# Designing a minibinder against a bacterial PilZ domain

The target was a bacterial PilZ domain-containing protein. Its binding site combined the exposed edge of a β-sheet with a neighbouring, largely hydrophobic helical patch.

Target sequence: MPQGYESERREFVRVKTSLSIRYKFLNQSGDDFDEKIYEGVTQNLSGGGLLLTGKIPDLGWIPDLLMQKIVIGVNIMLPDSPEPIKALTRVAWAEAFEEGSGKFAFGLMFREITKEAQDKIFRFIIKSKMPS

The starting binder had 81 residues: MKKIKRYRVPASDRITSPEDVEELREFYMFHLKGESFSVIKKFADYLIDLAGKVFKDPEEREKFLEGFRDFFREQEEREKQ

A model of the two together, with the target as the first chain:
């Protein structure tokens, strides 16, 4: 079943946005692969995933992300929620932004997200599509 | 130029055809120029493994890999210089 930001013909509505994302690289078991917390931005959010733009400190991690040996835990900062939305994601695709910059765009699919968190995302999406 | 074409590399479980592996090769050749050999090798190993899985005809597989292997050897020799 397709999930995440890919252009699957699922029921998930996507909105263009500019939200701050904090993220960590994790092993499949959920333990830290790298200890740092990274900051990035999402330009598109849906109930099934998001587009993450951010740096990766070692391009050698990209094959491991594409094989899902490394996964990404995200905190999504919604403007109408006092608590960040936590989710575990996997990479569906990667795309380099600038040669040599270390910045990538990642299509992320939610692997683990609570129903409450998903509901908050849906409410944000609905509000974002309302006129003014 | 990077504004002309951006190469999107799908995750390994979404690669189902030789065309998908060709996109990965184009990503490698376009976006990883000038990277350290260790990074180049990791992508090369990944590409070779995937090509082995999606190309059914060994002659097509070898033809696909032939030019890439020459490029890889050139990068390896340059790193030793």
């Amino acid at each position: 079943m397709p999930q995440g930001y890919e252009s699957e013909r699922r029921e998930f509505v996507r909105v263009k946005t500019s939200l701050s994302i904090r993220y960590k690289f994790l092993n499949q078991s959920g333990d830290d692969f790298d200890e740092k917390i990274y900051e990035g931005v999402t330009q598109n959010l849906s109930g099934g995933g998001l587009l993450l733009t951010g740096k990766i400190p070692d391009l050698g991690w990209i094959p491991d992300l594409l094989m899902q040996k490394i996964v990404i835990g995200v905190n999504i900062m919604l403007p109408d929620s006092p608590e960040p939305i936590k989710a575990l994601t996997r990479v569906a695709w990667a795309e380099a932004f600038e040669e040599g910059s270390g910045k990538f765009a990642f299509g992320l699919m939610f692997r683990e997200i609570t129903k409450e968190a998903q509901d908050k995302i849906f409410r944000f999406i609905i509000k974002s599509k309302m006129p003014s | 130029m990077k504004k002309i074409k951006r190469y999107r590399v799908p995750a390994s479980d979404r690669i189902t055809s030789p065309e998908d592996v060709e996109e990965l090769r184009e990503f490698y050749m376009f976006h990883l120029k000038g990277e350290s050999f260790s990074v180049i090798k990791k992508f090369a190993d990944y590409l070779i493994d995937l090509a082995g899985k999606v190309f059914k005809d060994p002659e097509e597989r070898e033809k696909f890999l032939e030019g890439f292997r020459d490029f890889f050897r050139e990068q390896e020799e340059r790193e030793k210089q």

All structures and outcomes here came from computation, and no affinity was measured.

At the start, a short binder strand paired with the target's sheet edge, around A92 and A94. The binder's second helix covered the target's helical patch, from L59 to M67, while its first helix reached target A96 and F104. Each round began from the best design so far, and all replacements were in the binder.

## The binder strand and the facing helical patch

Round 1 introduced R6H and V9L, and predicted binding improved greatly. In the loop before the strand, H6 still touched target E95 but gave up the arginine's salt bridge to it and its contact with F97. On the strand, L9 kept the valine's contact with target L66 and backbone hydrogen bond to A94. Binder Y7 gained a backbone hydrogen bond to target A96, so longer strand pairing may have helped. Neither replacement could be credited alone, and both were carried forward.

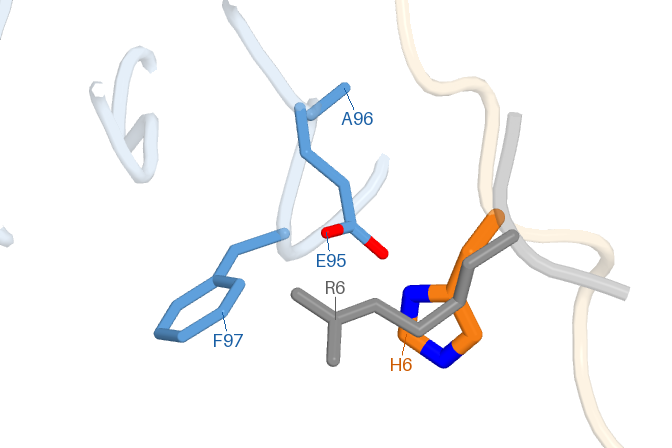
R6H beside target E95, A96 and F97, with the old side chain gray, the new one orange and target residues blue. Here and below, any dashes link polar atoms that lie close in one sampled model; the text goes by what most predictions agree on, which may be fewer bonds.

With R14Q, in round 2, the binder was predicted to bind about equally well. In the loop after the strand, the arginine had rested against target A92 but also near the like-charged R90. Glutamine made no lasting contact, so lost packing and relieved repulsion may have cancelled. R14 stayed.

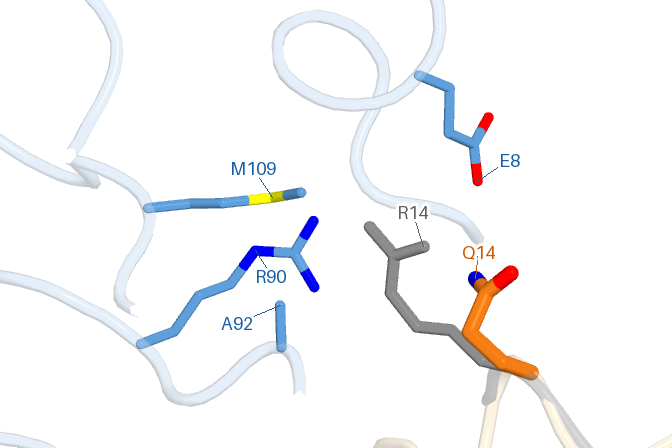
R14Q with target E8, R90, A92 and M109.

The Y46E variant of round 3 was expected to bind far more weakly than the best design so far. On the second helix, the tyrosine had covered target P63, L66 and M67, whereas glutamate reached only M67. A charged side chain was probably a poor substitute for a broad ring on this nonpolar surface.

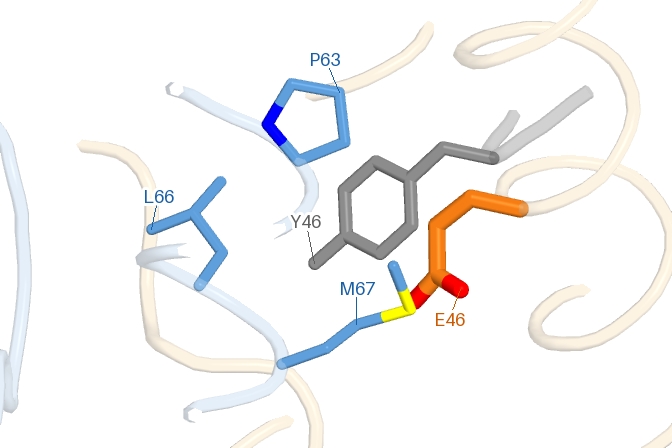
Y46E with target P63, L66 and M67.

When round 4 introduced L9I, predicted binding weakened. Both residues touched target L66 and made the backbone hydrogen bond to A94, so the contacts did not explain the loss. Leucine may fit better because it branches farther from the backbone than either isoleucine or the original valine.

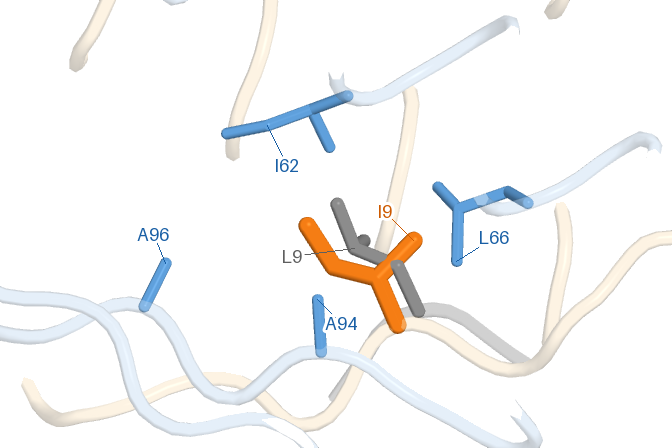
L9I with target I62, L66, A94 and A96.

With K5R, in round 5, modelled binding stayed about the same. The loop lysine had no stable partner, and arginine only grazed target A96 and F97. It was not kept.

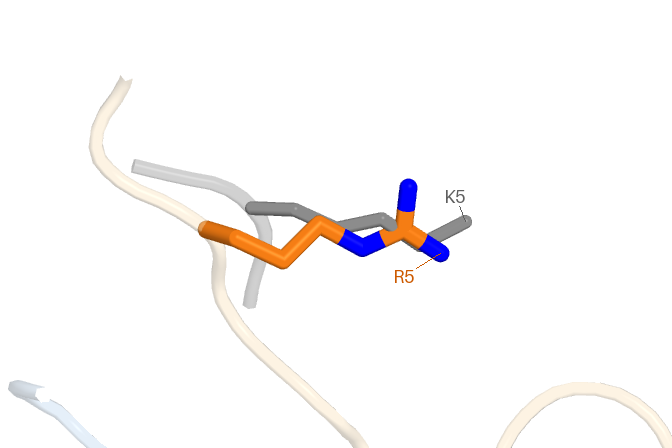
K5R, with no target residue near enough to draw.

The A11I variant of round 6 was expected to bind more weakly. Just past the strand, alanine had touched target L66 and A92 and formed a backbone hydrogen bond with A92. Isoleucine added contacts with V91 and W93 but lost that bond, and binder R8, D13 and R14 lost contacts too. The extra bulk probably pushed the backbone away from the sheet edge.

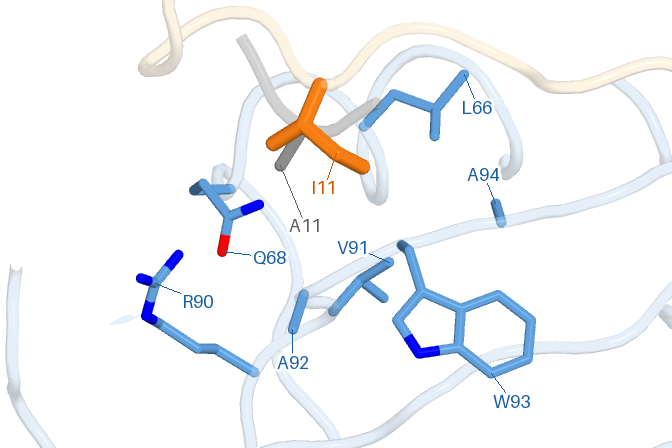
A11I with target L66, Q68 and R90 through A94.

When round 7 introduced Y7V, P10K, R14Q and E35Q, predicted binding improved. On the strand, V7 lost the tyrosine's backbone hydrogen bond to target A96, and K10 skimmed L66, A92 and W93 as proline had. Q14 again dropped both the A92 contact and the repulsion from R90, while Q35, between the helices, still touched target L59. These contacts did not explain the gain, and R14Q alone had made little difference. All four were carried forward.

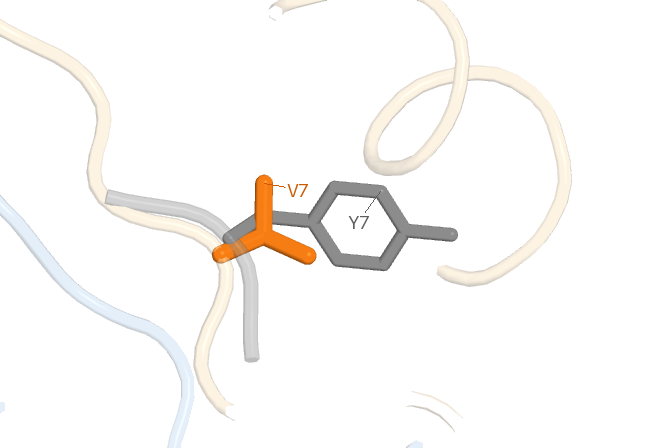
Y7V, with no target residue near enough to draw.

## The loops and the second helix

With S12D and Y46F, in round 8, the binder was predicted to bind worse. In the loop after the strand, D12 kept its backbone hydrogen bond to target L66 and its contact with M67, but traded the serine's additional bond to the L66 backbone for one to Q68. F46 covered the same target residues as tyrosine. Either the new charge or the missing tyrosine hydroxyl could have been responsible.

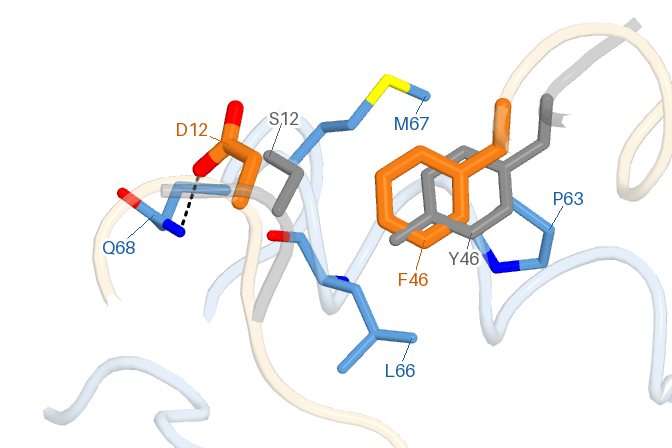
Y46F and S12D with target P63, L66, M67 and Q68.

The I4M variant of round 9 was expected to bind about as tightly as the best design so far. Methionine reached target E99 from a loop position where isoleucine had no regular contact. This peripheral gain apparently mattered little, and I4 stayed.

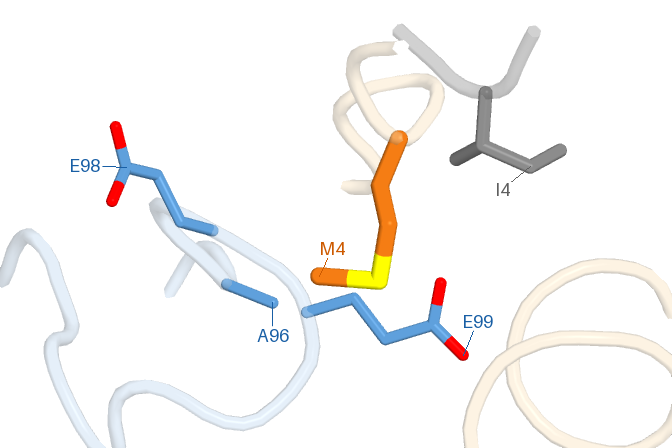
I4M with target A96, E98 and E99.

When round 10 introduced K2P, S12V, H31S and F43Y, predicted binding weakened sharply. Position 2 remained away from the target, and V12 lost the serine's side-chain hydrogen bond. On the first helix, S31 gave up the histidine's contact with target A96. On the second, Y43 still met target I62 and P63 but exchanged packing against L59 for a hydrogen bond to its backbone. Lost packing was a plausible cause, though no single replacement could be blamed.

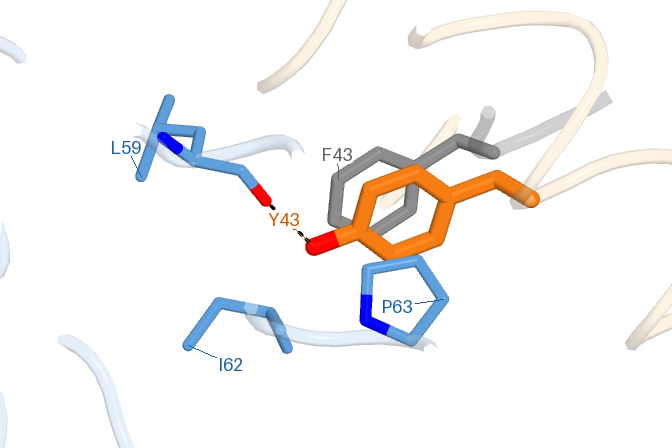
F43Y with target L59, I62 and P63.

With Q35T and Y46T, in round 11, the binder was predicted to bind far worse. T35 only brushed target L59, which glutamine had contacted fully. T46, like the earlier glutamate, kept M67 but lost P63 and L66. The resemblance suggested that position 46 needed a large ring, although Q35T may have contributed.

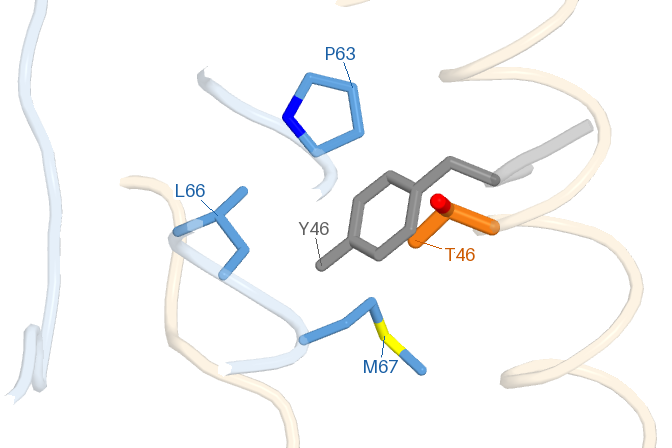
Y46T with target P63, L66 and M67.

The S12V variant of round 12 was expected to bind more tightly. Valine lost the serine's side-chain hydrogen bond to target L66 but kept the backbone bond and the M67 contact, where a nonpolar group may have suited the methionine better. Binder V7 now paired with target A96, R8 lay against E95 and A11 against L66, although D13 lost its hydrogen bond to Q68. S12V was carried forward, and its benefit suggested that the loss in round 10 arose from the accompanying replacements.

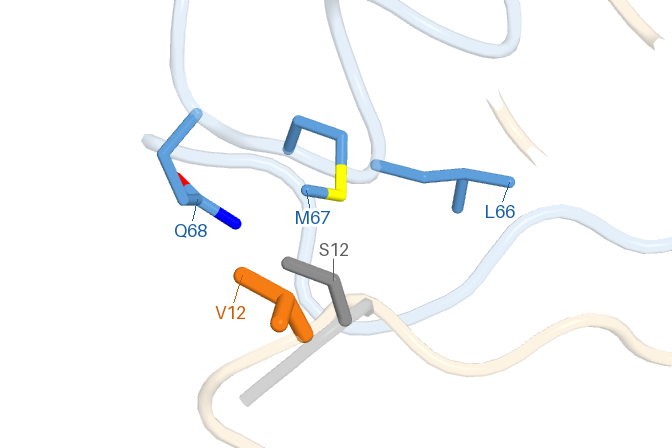
S12V with target L66, M67 and Q68.

## The helices and their connecting loops

When round 13 introduced F27Y and V39T, predicted binding fell steeply. On the first helix, phenylalanine had sat against target A96 and F104, which tyrosine only grazed. On the second, T39 kept the valine's contact with target L59 and added G60. Binder V7 also lost its bond to A96. Each replacement put a hydroxyl into a nonpolar contact, which may have been costly, but their effects were not separated.

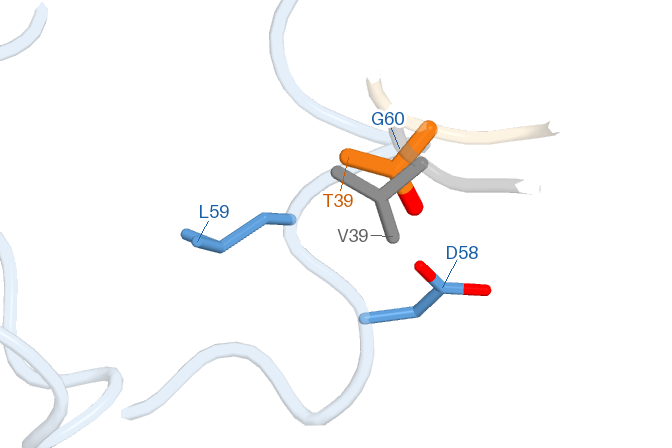
V39T with target D58, L59 and G60.

With K33P and S38E, in round 14, the binder was predicted to bind far worse. Neither position, in the connecting loop and second helix respectively, held a target contact before or after. Yet binder V7 and F27 lost their hold on target A96, and R8 its packing against E95. The proline or the new charge may have shifted the binder's own structure.

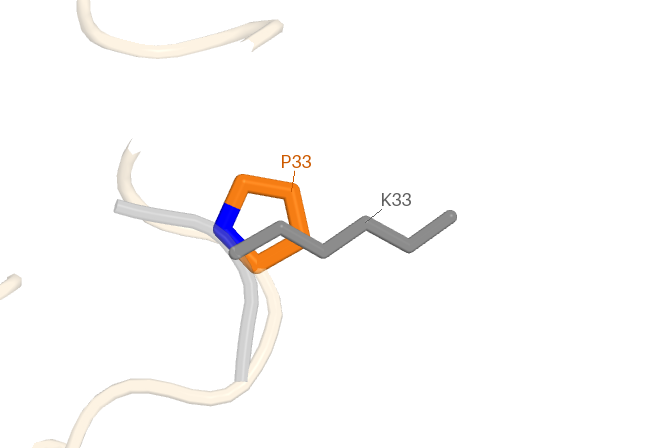
K33P, with no target residue near enough to draw.

The L32Q variant of round 15 was expected to bind far more weakly. This first-helix leucine had only skimmed target L59, and glutamine lost even that. The same V7, F27 and R8 contacts disappeared, suggesting that leucine supported the hydrophobic packing that positioned them.

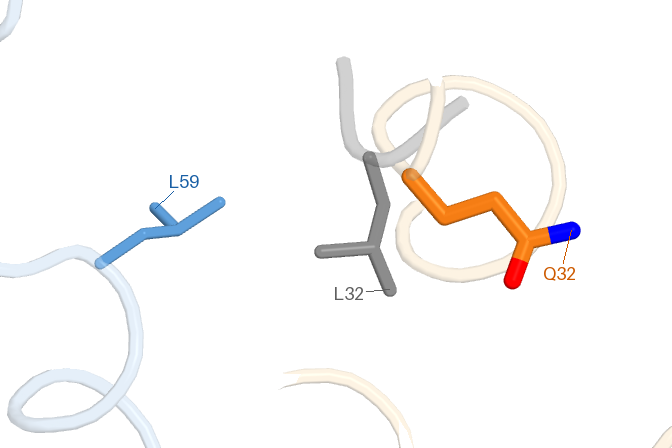
L32Q with target L59.

When round 16 introduced Q75E, predicted binding was essentially unchanged. Neither residue engaged the target from this third-helix position, and Q75 stayed.

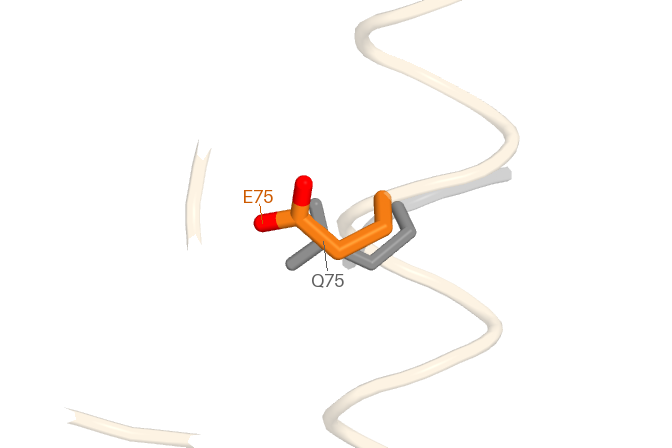
Q75E, with no target residue near enough to draw.

With T16I, in round 17, the binder was predicted to bind worse. Neither loop residue contacted the target, but binder F27 lost target A96 and F104, and R8 its packing against E95. The effect seemed indirect, perhaps because the threonine hydroxyl had helped organise the binder.

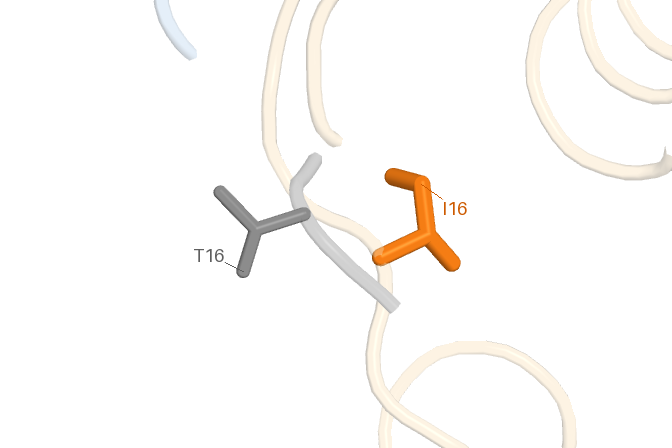
T16I, with the old binder overlaid on the new pose and no target residue near enough to draw.

## What the target wanted from a binder

The best design overall came from round 12 and carried R6H, Y7V, V9L, P10K, S12V, R14Q and E35Q. It had a confidently modelled interface and was predicted to bind far better than the start.

Final sequence: MKKIKHVRLKAVDQITSPEDVEELREFYMFHLKGQSFSVIKKFADYLIDLAGKVFKDPEEREKFLEGFRDFFREQEEREKQ

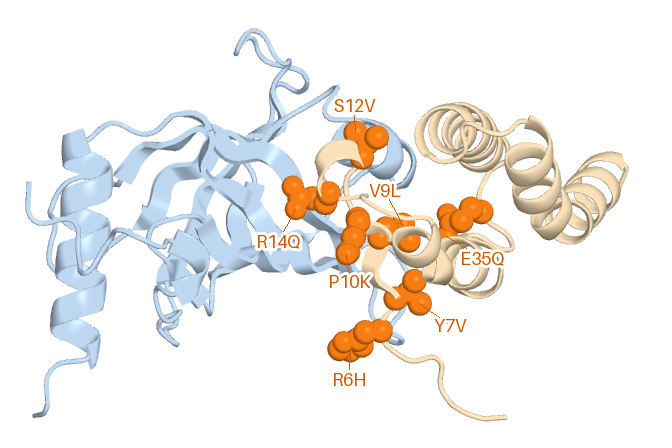
The final complex, with the target pale blue, the binder pale orange and side chains that differ from the start as orange spheres.

Along the sheet edge, the predictions favored backbone pairing of binder positions 7, 9 and 11 with target A96, A94 and A92. They preferred leucine to isoleucine at 9, a small alanine at 11 and valine at 12, beside target M67. Binder R8 and D13 flanked this pairing with salt bridges to target E95 and R90, though neither was tested by replacement.

Over the helical patch, the predictions favored a large aromatic residue at 46, with tyrosine the best supported. They also favored keeping binder V39 and F43 against target L59, and F27 and H31 near A96, although these were changed only in combinations.

The changes to avoid, by these predictions, were bulk at 11, small or charged residues at 46 and, less certainly, hydroxyls in the nonpolar contacts. Binder T16, L32 and the K33 and S38 pair were also best left alone, despite having little or no contact with the target.